An antibody Fv against a DUF433 domain-containing protein

The starting design was an antibody Fv that met its target, a DUF433 domain-containing protein, with both chains.

Target sequence: MKTAPRVISNPAILGGKLVVKGTRISVEFILELMTSGMTVSEIIKEYPQLTAADIKAAFNQDIATAIT

Starting design: VH: QVQLQQSGAELVKPGASVKISCKASGVTFNFYWINWVKQRPGKGLEWIGQIYLSNGDTNYNGKFKGKATLTADKSSSTAYMQLSSLSSEDSAVYFCARAAGDSPASTMFYWGQGTSVTVSS VL: DIQMTQTTSSLSASLGDRVTISCRASQDIDGYLNWYQQKPDGTVKLLIYYASRLQSGVPSRFSGSGSGTDYSLTISNLEQEDIATYFCQQDDDLPLTFGGGTKLEIK

A model of the two together, with the target as the first chain:
Amino acid sequence: MKTAPRVISNPAILGGKLVVKGTRISVEFILELMTSGMTVSEIIKEYPQLTAADIKAAFNQDIATAIT
Amino acid sequence: QVQLQQSGAELVKPGASVKISCKASGVTFNFYWINWVKQRPGKGLEWIGQIYLSNGDTNYNGKFKGKATLTADKSSSTAYMQLSSLSSEDSAVYFCARAAGDSPASTMFYWGQGTSVTVSS
Amino acid sequence: DIQMTQTTSSLSASLGDRVTISCRASQDIDGYLNWYQQKPDGTVKLLIYYASRLQSGVPSRFSGSGSGTDYSLTISNLEQEDIATYFCQQDDDLPLTFGGGTKLEIK
């Protein structure tokens, strides 16, 4: 059984940027929060629609993009 | 815990302007939209507009262009709304509310307590 | 602009009842629908976001459902503290728009 992807693109959301499914929060935004010094715990507190798994998925997507 | 504290009630005369503040606390950075919402007594809620706290970008409901001006001071994590040319139609409670994320269309997770503005002659 | 309609403006129910409040959008909003509670003292809080996701700290007797243009908020086992006005709001597109509200009273 395949699990549904946590990160999707939708042309109607942020011009098709990759977003966390069920939110309008981009992967790019999550990565910018982290590089600005926010911890996973701080991000979840300030952006309650995100889970630790969502943030991990954003990180894994970034690694996959950089390798290609 | 994220909290929004609004400035106190205002009693103003027709034709004047008023500036309402909304100070965010319990936040680490200023990467979010502050929305402003109007509620006349016994009426529903109307979205006025929003400001992105870190860079000052704004979006307005066209109904409120020319009436409301949104500004922000990111050093104090405070958003401001100025209402100009006040009339009785502007008598209402005004809320600020924080969205979470980079998208302008988003959920308002945290609400201020409301600021009552009364316009009287 | 996306119009949000709550056809029931007020509703009376008894303690322990199950009530459903309806909300309709003028176009498909793809589940981008939130529910807010405004208590009699004027305070507003988020209950439900993305149609069915329960905000932290909200009792499980609140639930949301719907898709496309038709959405609902269900309150099971009504309690005295549930006396409030309930607003739906779409966040699919700007301008953000609210339903007219449904005032819930306990008879």
């Amino acid at each position: 059984m395949k699990t549904a992807p946590r990160v999707i693109s939708n042309p109607a959301i942020l011009g098709g940027k990759l977003v966390v499914k069920g939110t309008r929060i981009s992967v790019e935004f999550i990565l910018e929060l982290m590089t600005s010094g926010m911890t996973v715990s701080e991000i979840i507190k300030e952006y309650p629609q995100l889970t630790a798994a969502d943030i991990k998925a954003a990180f894994n997507q970034d690694i996959a993009t950089a390798i290609t | 815990q994220v909290q929004l504290q609004q400035s106190g009630a205002e009693l103003v005369k027709p034709g004047a302007s008023v500036k309402i503040s909304c100070k965010a606390s319990g936040v680490t950075f200023n990467f979010y939209w502050i929305n402003w919402v109007k509620q006349r007594p016994g009426k529903g809620l109307e979205w006025i507009g929003q400001i992105y706290l870190s860079n000052g970008d704004t979006n307005y409901n066209g109904k409120f262009k020319g009436k409301a001006t949104l500004t922000a001071d990111k050093s104090s994590s405070t958003a401001y709304m100025q209402l100009s040319s006040l009339s009785s139609e502007d008598s209402a409670v005004y809320f600020c509310a924080r969205a979470a994320g980079d998208s302008p269309a988003s959920t308002m997770f945290y609400w201020g307590q409301g600021t009552s503005v009364t316009v009287s002659s | 602009d996306i119009q949000m309609t709550q056809t029931t403006s007020s509703l009376s129910a008894s303690l322990g009842d199950r009530v459903t409040i309806s909300c309709r959008a003028s176009q498909d909003i793809d589940g981008y629908l939130n529910w807010y509670q405004q208590k009699p003292d004027g305070t507003v809080k988020l209950l439900i976001y993305y149609a069915s996701r329960l905000q932290s700290g909200v009792p499980s007797r609140f639930s949301g459902s719907g898709s496309g243009t038709d959405y609902s908020l269900t309150i099971s086992n009504l309690e005295q503290e549930d006396i409030a006005t309930y607003f739906c709001q779409q966040d699919d597109d700007l301008p953000l728009t609210f339903g007219g509200g449904t005032k819930l009273e306990i008879k």

All structures and outcomes here came from computation, and no affinity was measured. Numbering is sequential along each chain. H: and L: mark the antibody's heavy and light chains, and unprefixed residues belong to the target.

CDR-H1 lay against Phe29, Leu33, Ser36 and Met38. CDR-H3 stretched from Leu14, Arg24 and Ser26 to the segment from Lys45 to Gln49, while the light chain met Ile13, Gly22, Arg24 and Gln49. Each step edited the best design so far, called the reference, and was compared with it.

The first step changed H:Phe31 to Met in CDR-H1, and the variant's predicted standing matched the reference. Methionine kept the contacts with Phe29 and Leu33 and the backbone hydrogen bond to Tyr47, and also touched Glu32. A flexible nonpolar chain could apparently replace the ring, but the edit was not kept.

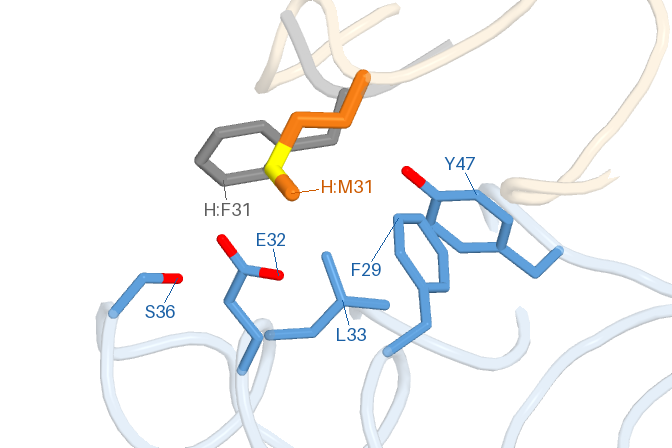
H:Phe31 to Met beside target Phe29, Glu32, Leu33 and Tyr47, with the old side chain gray, the new one orange and target residues blue. The close-ups each come from a single predicted structure, whose polar contacts are dashed; the description keeps to bonds found in a majority of the models.

With L:Tyr32 to Lys and L:Tyr49 to Gln, the Fv was predicted to bind less avidly than the reference. L:Tyr32, in CDR-L1, had rested against Ile13 and Arg24, and the framework residue L:Tyr49 against Gln49. The variant could not be placed reliably, so its contacts offered no explanation, and the pair was dropped.

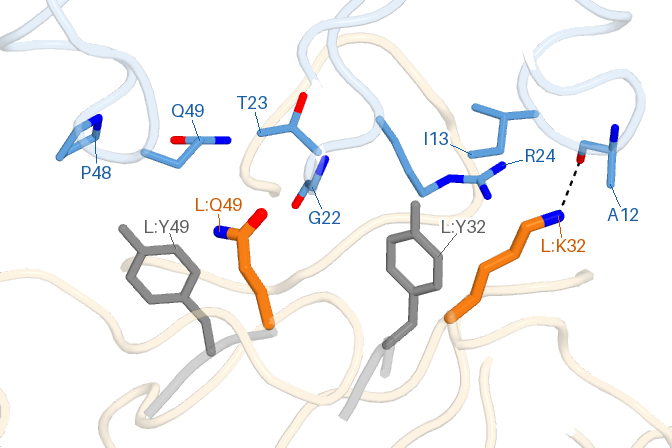
L:Tyr32 to Lys and L:Tyr49 to Gln near target Ile13, Arg24 and Gln49.

After L:Tyr32 to Val and L:Asp91 to Glu, modelled recognition was poorer than in the reference. The small valine still met Arg24 but missed Ile13. In CDR-L3, glutamate only grazed Arg24, to which the aspartate's backbone had hydrogen-bonded. Either edit could have caused the decline, and neither was retained.

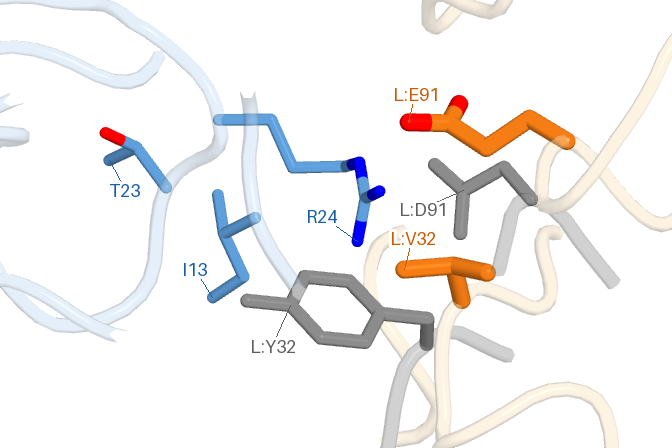
L:Tyr32 to Val and L:Asp91 to Glu near target Ile13 and Arg24.

The next step combined H:Phe29 to Leu with H:Tyr52 to Trp, and was predicted to outperform the reference. Leucine kept the contact with Met38 but not Ser36. In CDR-H2, tryptophan settled against target Phe29, which tyrosine had scarcely reached. Its larger ring plausibly covered more nonpolar surface, although the edits were not tested separately. Both entered the new reference.

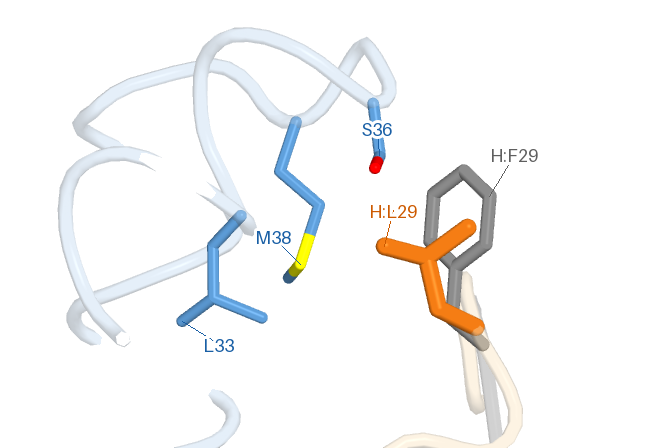
H:Phe29 to Leu beside target Leu33, Ser36 and Met38.

The H:Pro104 to Ile variant was expected to bind about as well as the reference. This CDR-H3 proline had only brushed Leu14, and isoleucine found no lasting contact. Nearby, H:Ser103 left Leu14 and Arg24, while the H:Ala105 backbone bonded to Arg24. The loop seemed to trade contacts without net benefit, and proline stayed.

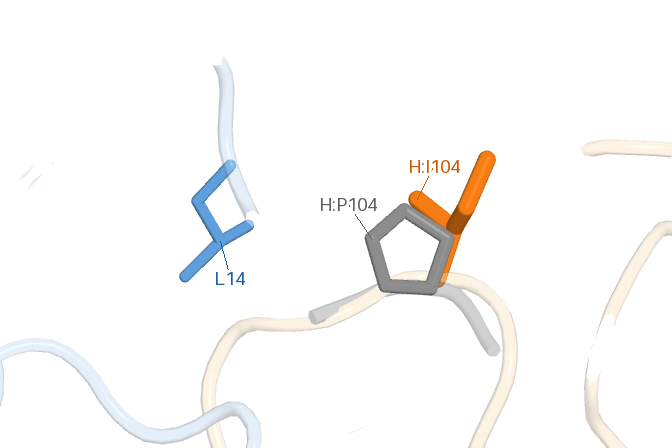
H:Pro104 to Ile near target Leu14.

With L:Tyr49 to Trp, computed recognition was roughly equal to that of the reference. The larger ring still met Gln49 and added Thr23, but elsewhere H:Arg98 lost its salt bridge to Glu46. Gains and losses may have cancelled, and the edit was set aside.

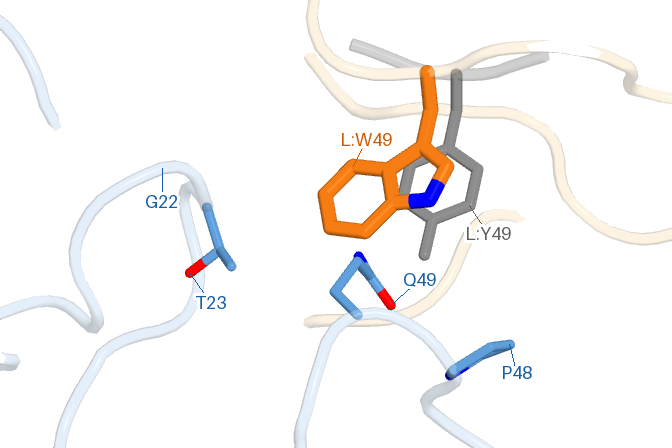
L:Tyr49 to Trp beside target Thr23 and Gln49.

Changing H:Asp102 to Glu in CDR-H3 gave a variant that surpassed the reference in the predictions. Aspartate had touched Phe29 and hydrogen-bonded to the side chain and backbone of Ser26. Glutamate, one methylene longer, preserved these interactions, reached Leu14 and formed a salt bridge with Lys17. That added reach probably explained the gain. Around it, H:Ser103 gave up contacts with Leu14 and Arg24, while L:Asp91 gained a salt bridge to Arg24. This variant became the reference.

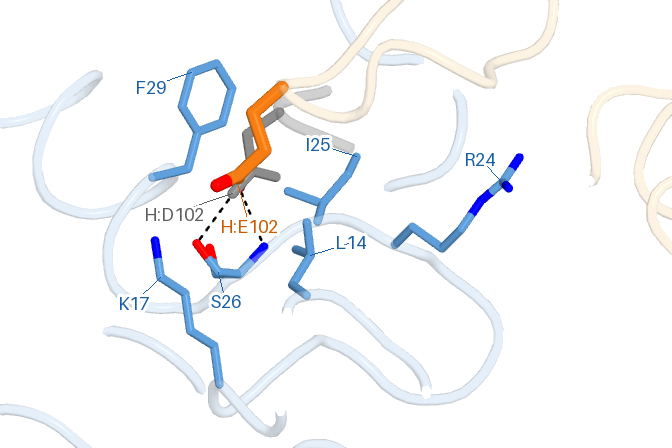
H:Asp102 to Glu among target Leu14, Lys17, Ser26 and Phe29.

The H:Phe109 to Thr variant was predicted to bind far less avidly than the reference. The CDR-H3 phenylalanine had spanned Pro48 and Gln49, whereas threonine reached only Pro48, and H:Ala100 lost contact with Tyr47. Aromatic rings stack well on proline, and a small polar side chain probably could not fill the same space. Phenylalanine was retained.

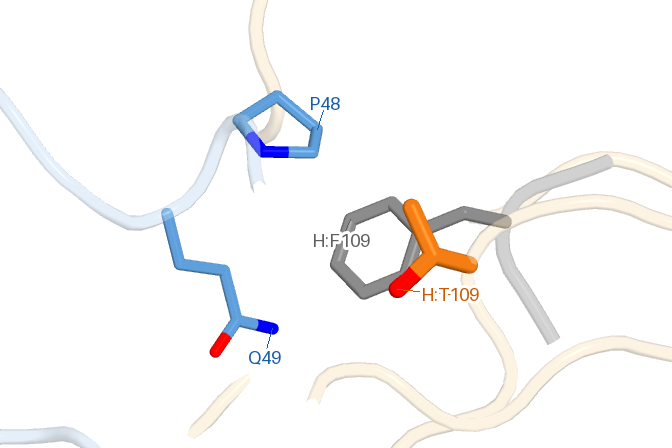
H:Phe109 to Thr beside target Pro48 and Gln49.

With H:Glu102 to Tyr, predicted recognition was much poorer than in the reference. Tyrosine touched Phe29 but lost Leu14, the Lys17 salt bridge and the Ser26 hydrogen bonds. A bulky neutral ring seemed ill suited to a site where both acids had accepted hydrogen bonds, so glutamate remained.

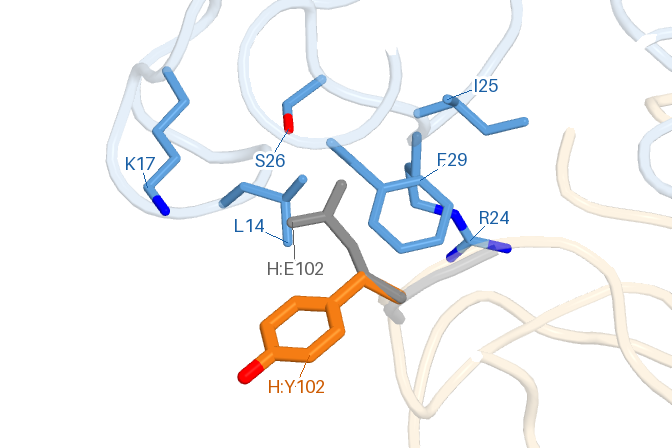
H:Glu102 to Tyr among target Leu14, Lys17, Ser26 and Phe29.

The edit H:Leu29 to His left the variant's computed standing far below the reference. In the current reference, leucine lay against Leu33, Ser36 and Met38. Histidine kept Met38 but shifted toward Tyr47 and Glu46, hydrogen-bonding to the latter, while neighboring H:Thr28 lost Met38 and Glu42. The rigid polar ring may have unsettled CDR-H1, and the edit was discarded.

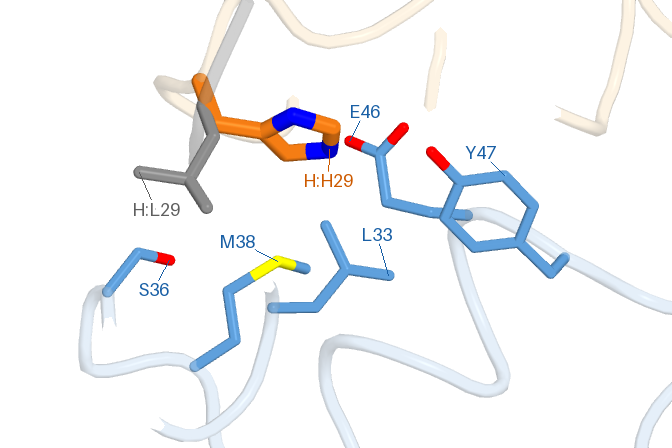
H:Leu29 to His among target Leu33, Met38, Glu46 and Tyr47.

The L:Arg53 to Lys variant was expected to bind about as avidly as the reference. This CDR-L2 arginine had leaned on Gly22 and hydrogen-bonded to its backbone. Lysine kept only the hydrogen bond, which suggested that either long basic residue could serve. Arginine stayed.

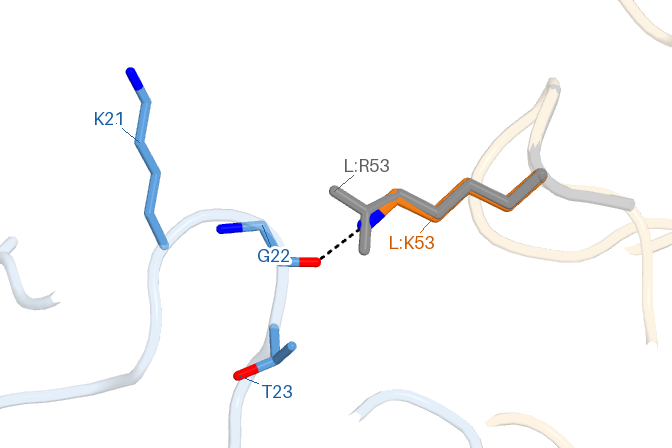
L:Arg53 to Lys beside target Gly22.

After L:Tyr50 to Gln, also in CDR-L2, modelled recognition was comparable to that of the reference. The ring's contact with Gly22 gave way to a hydrogen bond to that residue's backbone. Glycine leaves its backbone exposed, which may explain why either approach worked. The edit was not adopted.

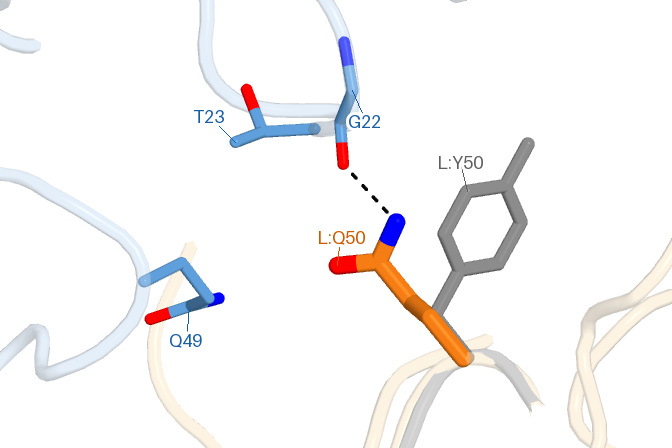
L:Tyr50 to Gln beside target Gly22.

Changing H:Leu29 to Ser gave a predicted standing about level with the reference, and leucine was kept. Serine lost Leu33 and Ser36 but retained Met38, hydrogen-bonded to Tyr47 and, through its backbone, bonded to Glu46. Polarity alone therefore seemed not to explain the histidine result. A small side chain may have formed compensating bonds where a polar ring fitted poorly.

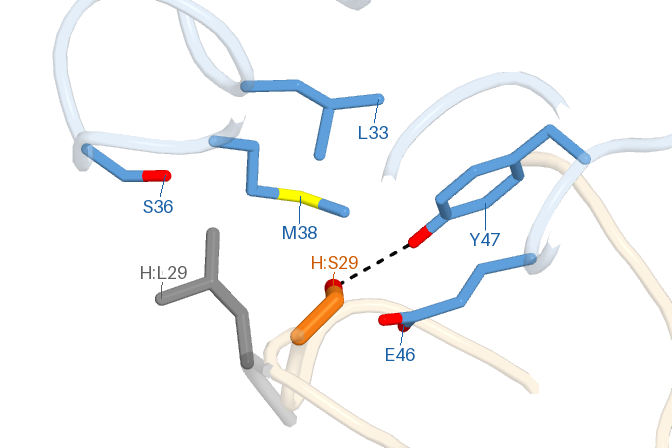
H:Leu29 to Ser among target Leu33, Met38, Glu46 and Tyr47.

With H:Ser103 to Gly and L:Ala51 to Thr, the Fv was predicted to bind much less avidly than the reference. Serine had only grazed Arg24, and glycine merely skimmed Arg24 and Leu14. The CDR-L2 position made no stable contact before or after. These contacts did not explain the loss, though altered loop conformations might have. Both edits were dropped.

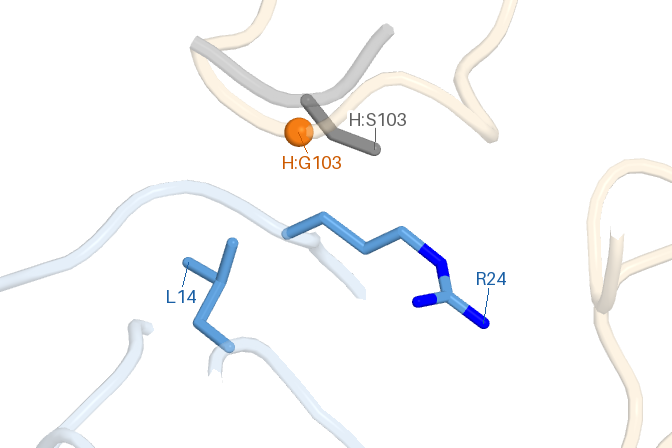
H:Ser103 to Gly near target Leu14 and Arg24.

After H:Phe31 to His and H:Glu102 to Asp, computed recognition was poorer than in the reference. Histidine kept Phe29, Leu33 and the backbone bond to Tyr47 but lost Glu32. Aspartate held Ser26 and Phe29 but fell short of Leu14 and Lys17. Undoing the earlier glutamate edit probably contributed, while the effect of histidine could not be separated. Neither edit was kept.

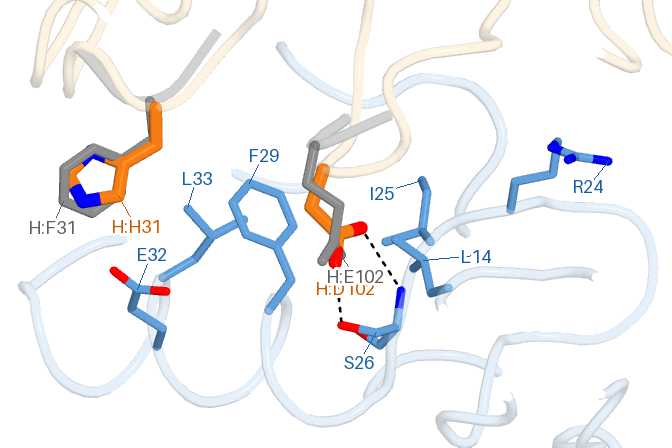
H:Phe31 to His and H:Glu102 to Asp near target Leu14, Ser26, Phe29, Glu32 and Leu33.

The best design overall carried H:Phe29 to Leu, H:Tyr52 to Trp and H:Asp102 to Glu. It was predicted to be far better than the start, with moderate confidence in its modelled interface.

Final design: VH: QVQLQQSGAELVKPGASVKISCKASGVTLNFYWINWVKQRPGKGLEWIGQIWLSNGDTNYNGKFKGKATLTADKSSSTAYMQLSSLSSEDSAVYFCARAAGESPASTMFYWGQGTSVTVSS VL: DIQMTQTTSSLSASLGDRVTISCRASQDIDGYLNWYQQKPDGTVKLLIYYASRLQSGVPSRFSGSGSGTDYSLTISNLEQEDIATYFCQQDDDLPLTFGGGTKLEIK

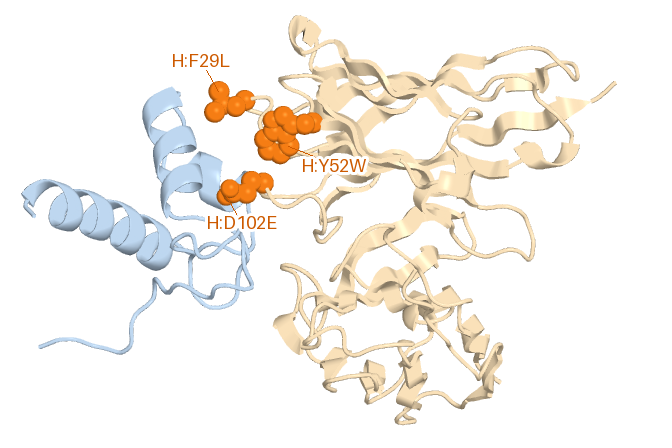
The whole final complex, with the target pale blue, the binder pale orange and side chains that differ from the start shown as orange spheres.

For this target, the predictions favored an acid at H:102 long enough to reach Lys17 while bonding to Ser26, and a large nonpolar ring at H:109 across Pro48 and Gln49. The surface around Phe29, Leu33 and Met38 suited Phe or Met at H:31, and Leu at H:29 together with Trp at H:52, although Ser also served at H:29. H:Thr28 and H:Arg98 held Glu46 but were never varied, and L:Tyr32 and L:Asp91 held Arg24. There was more latitude near Gly22 and Thr23, where Trp at L:49, Gln at L:50 and Lys at L:53 were each tolerated.

The predictions argued most strongly against Tyr at H:102, Thr at H:109, His at H:29, and Gly at H:103 combined with Thr at L:51. They also disfavored both pairs that replaced L:Tyr32, and His at H:31 combined with Asp at H:102.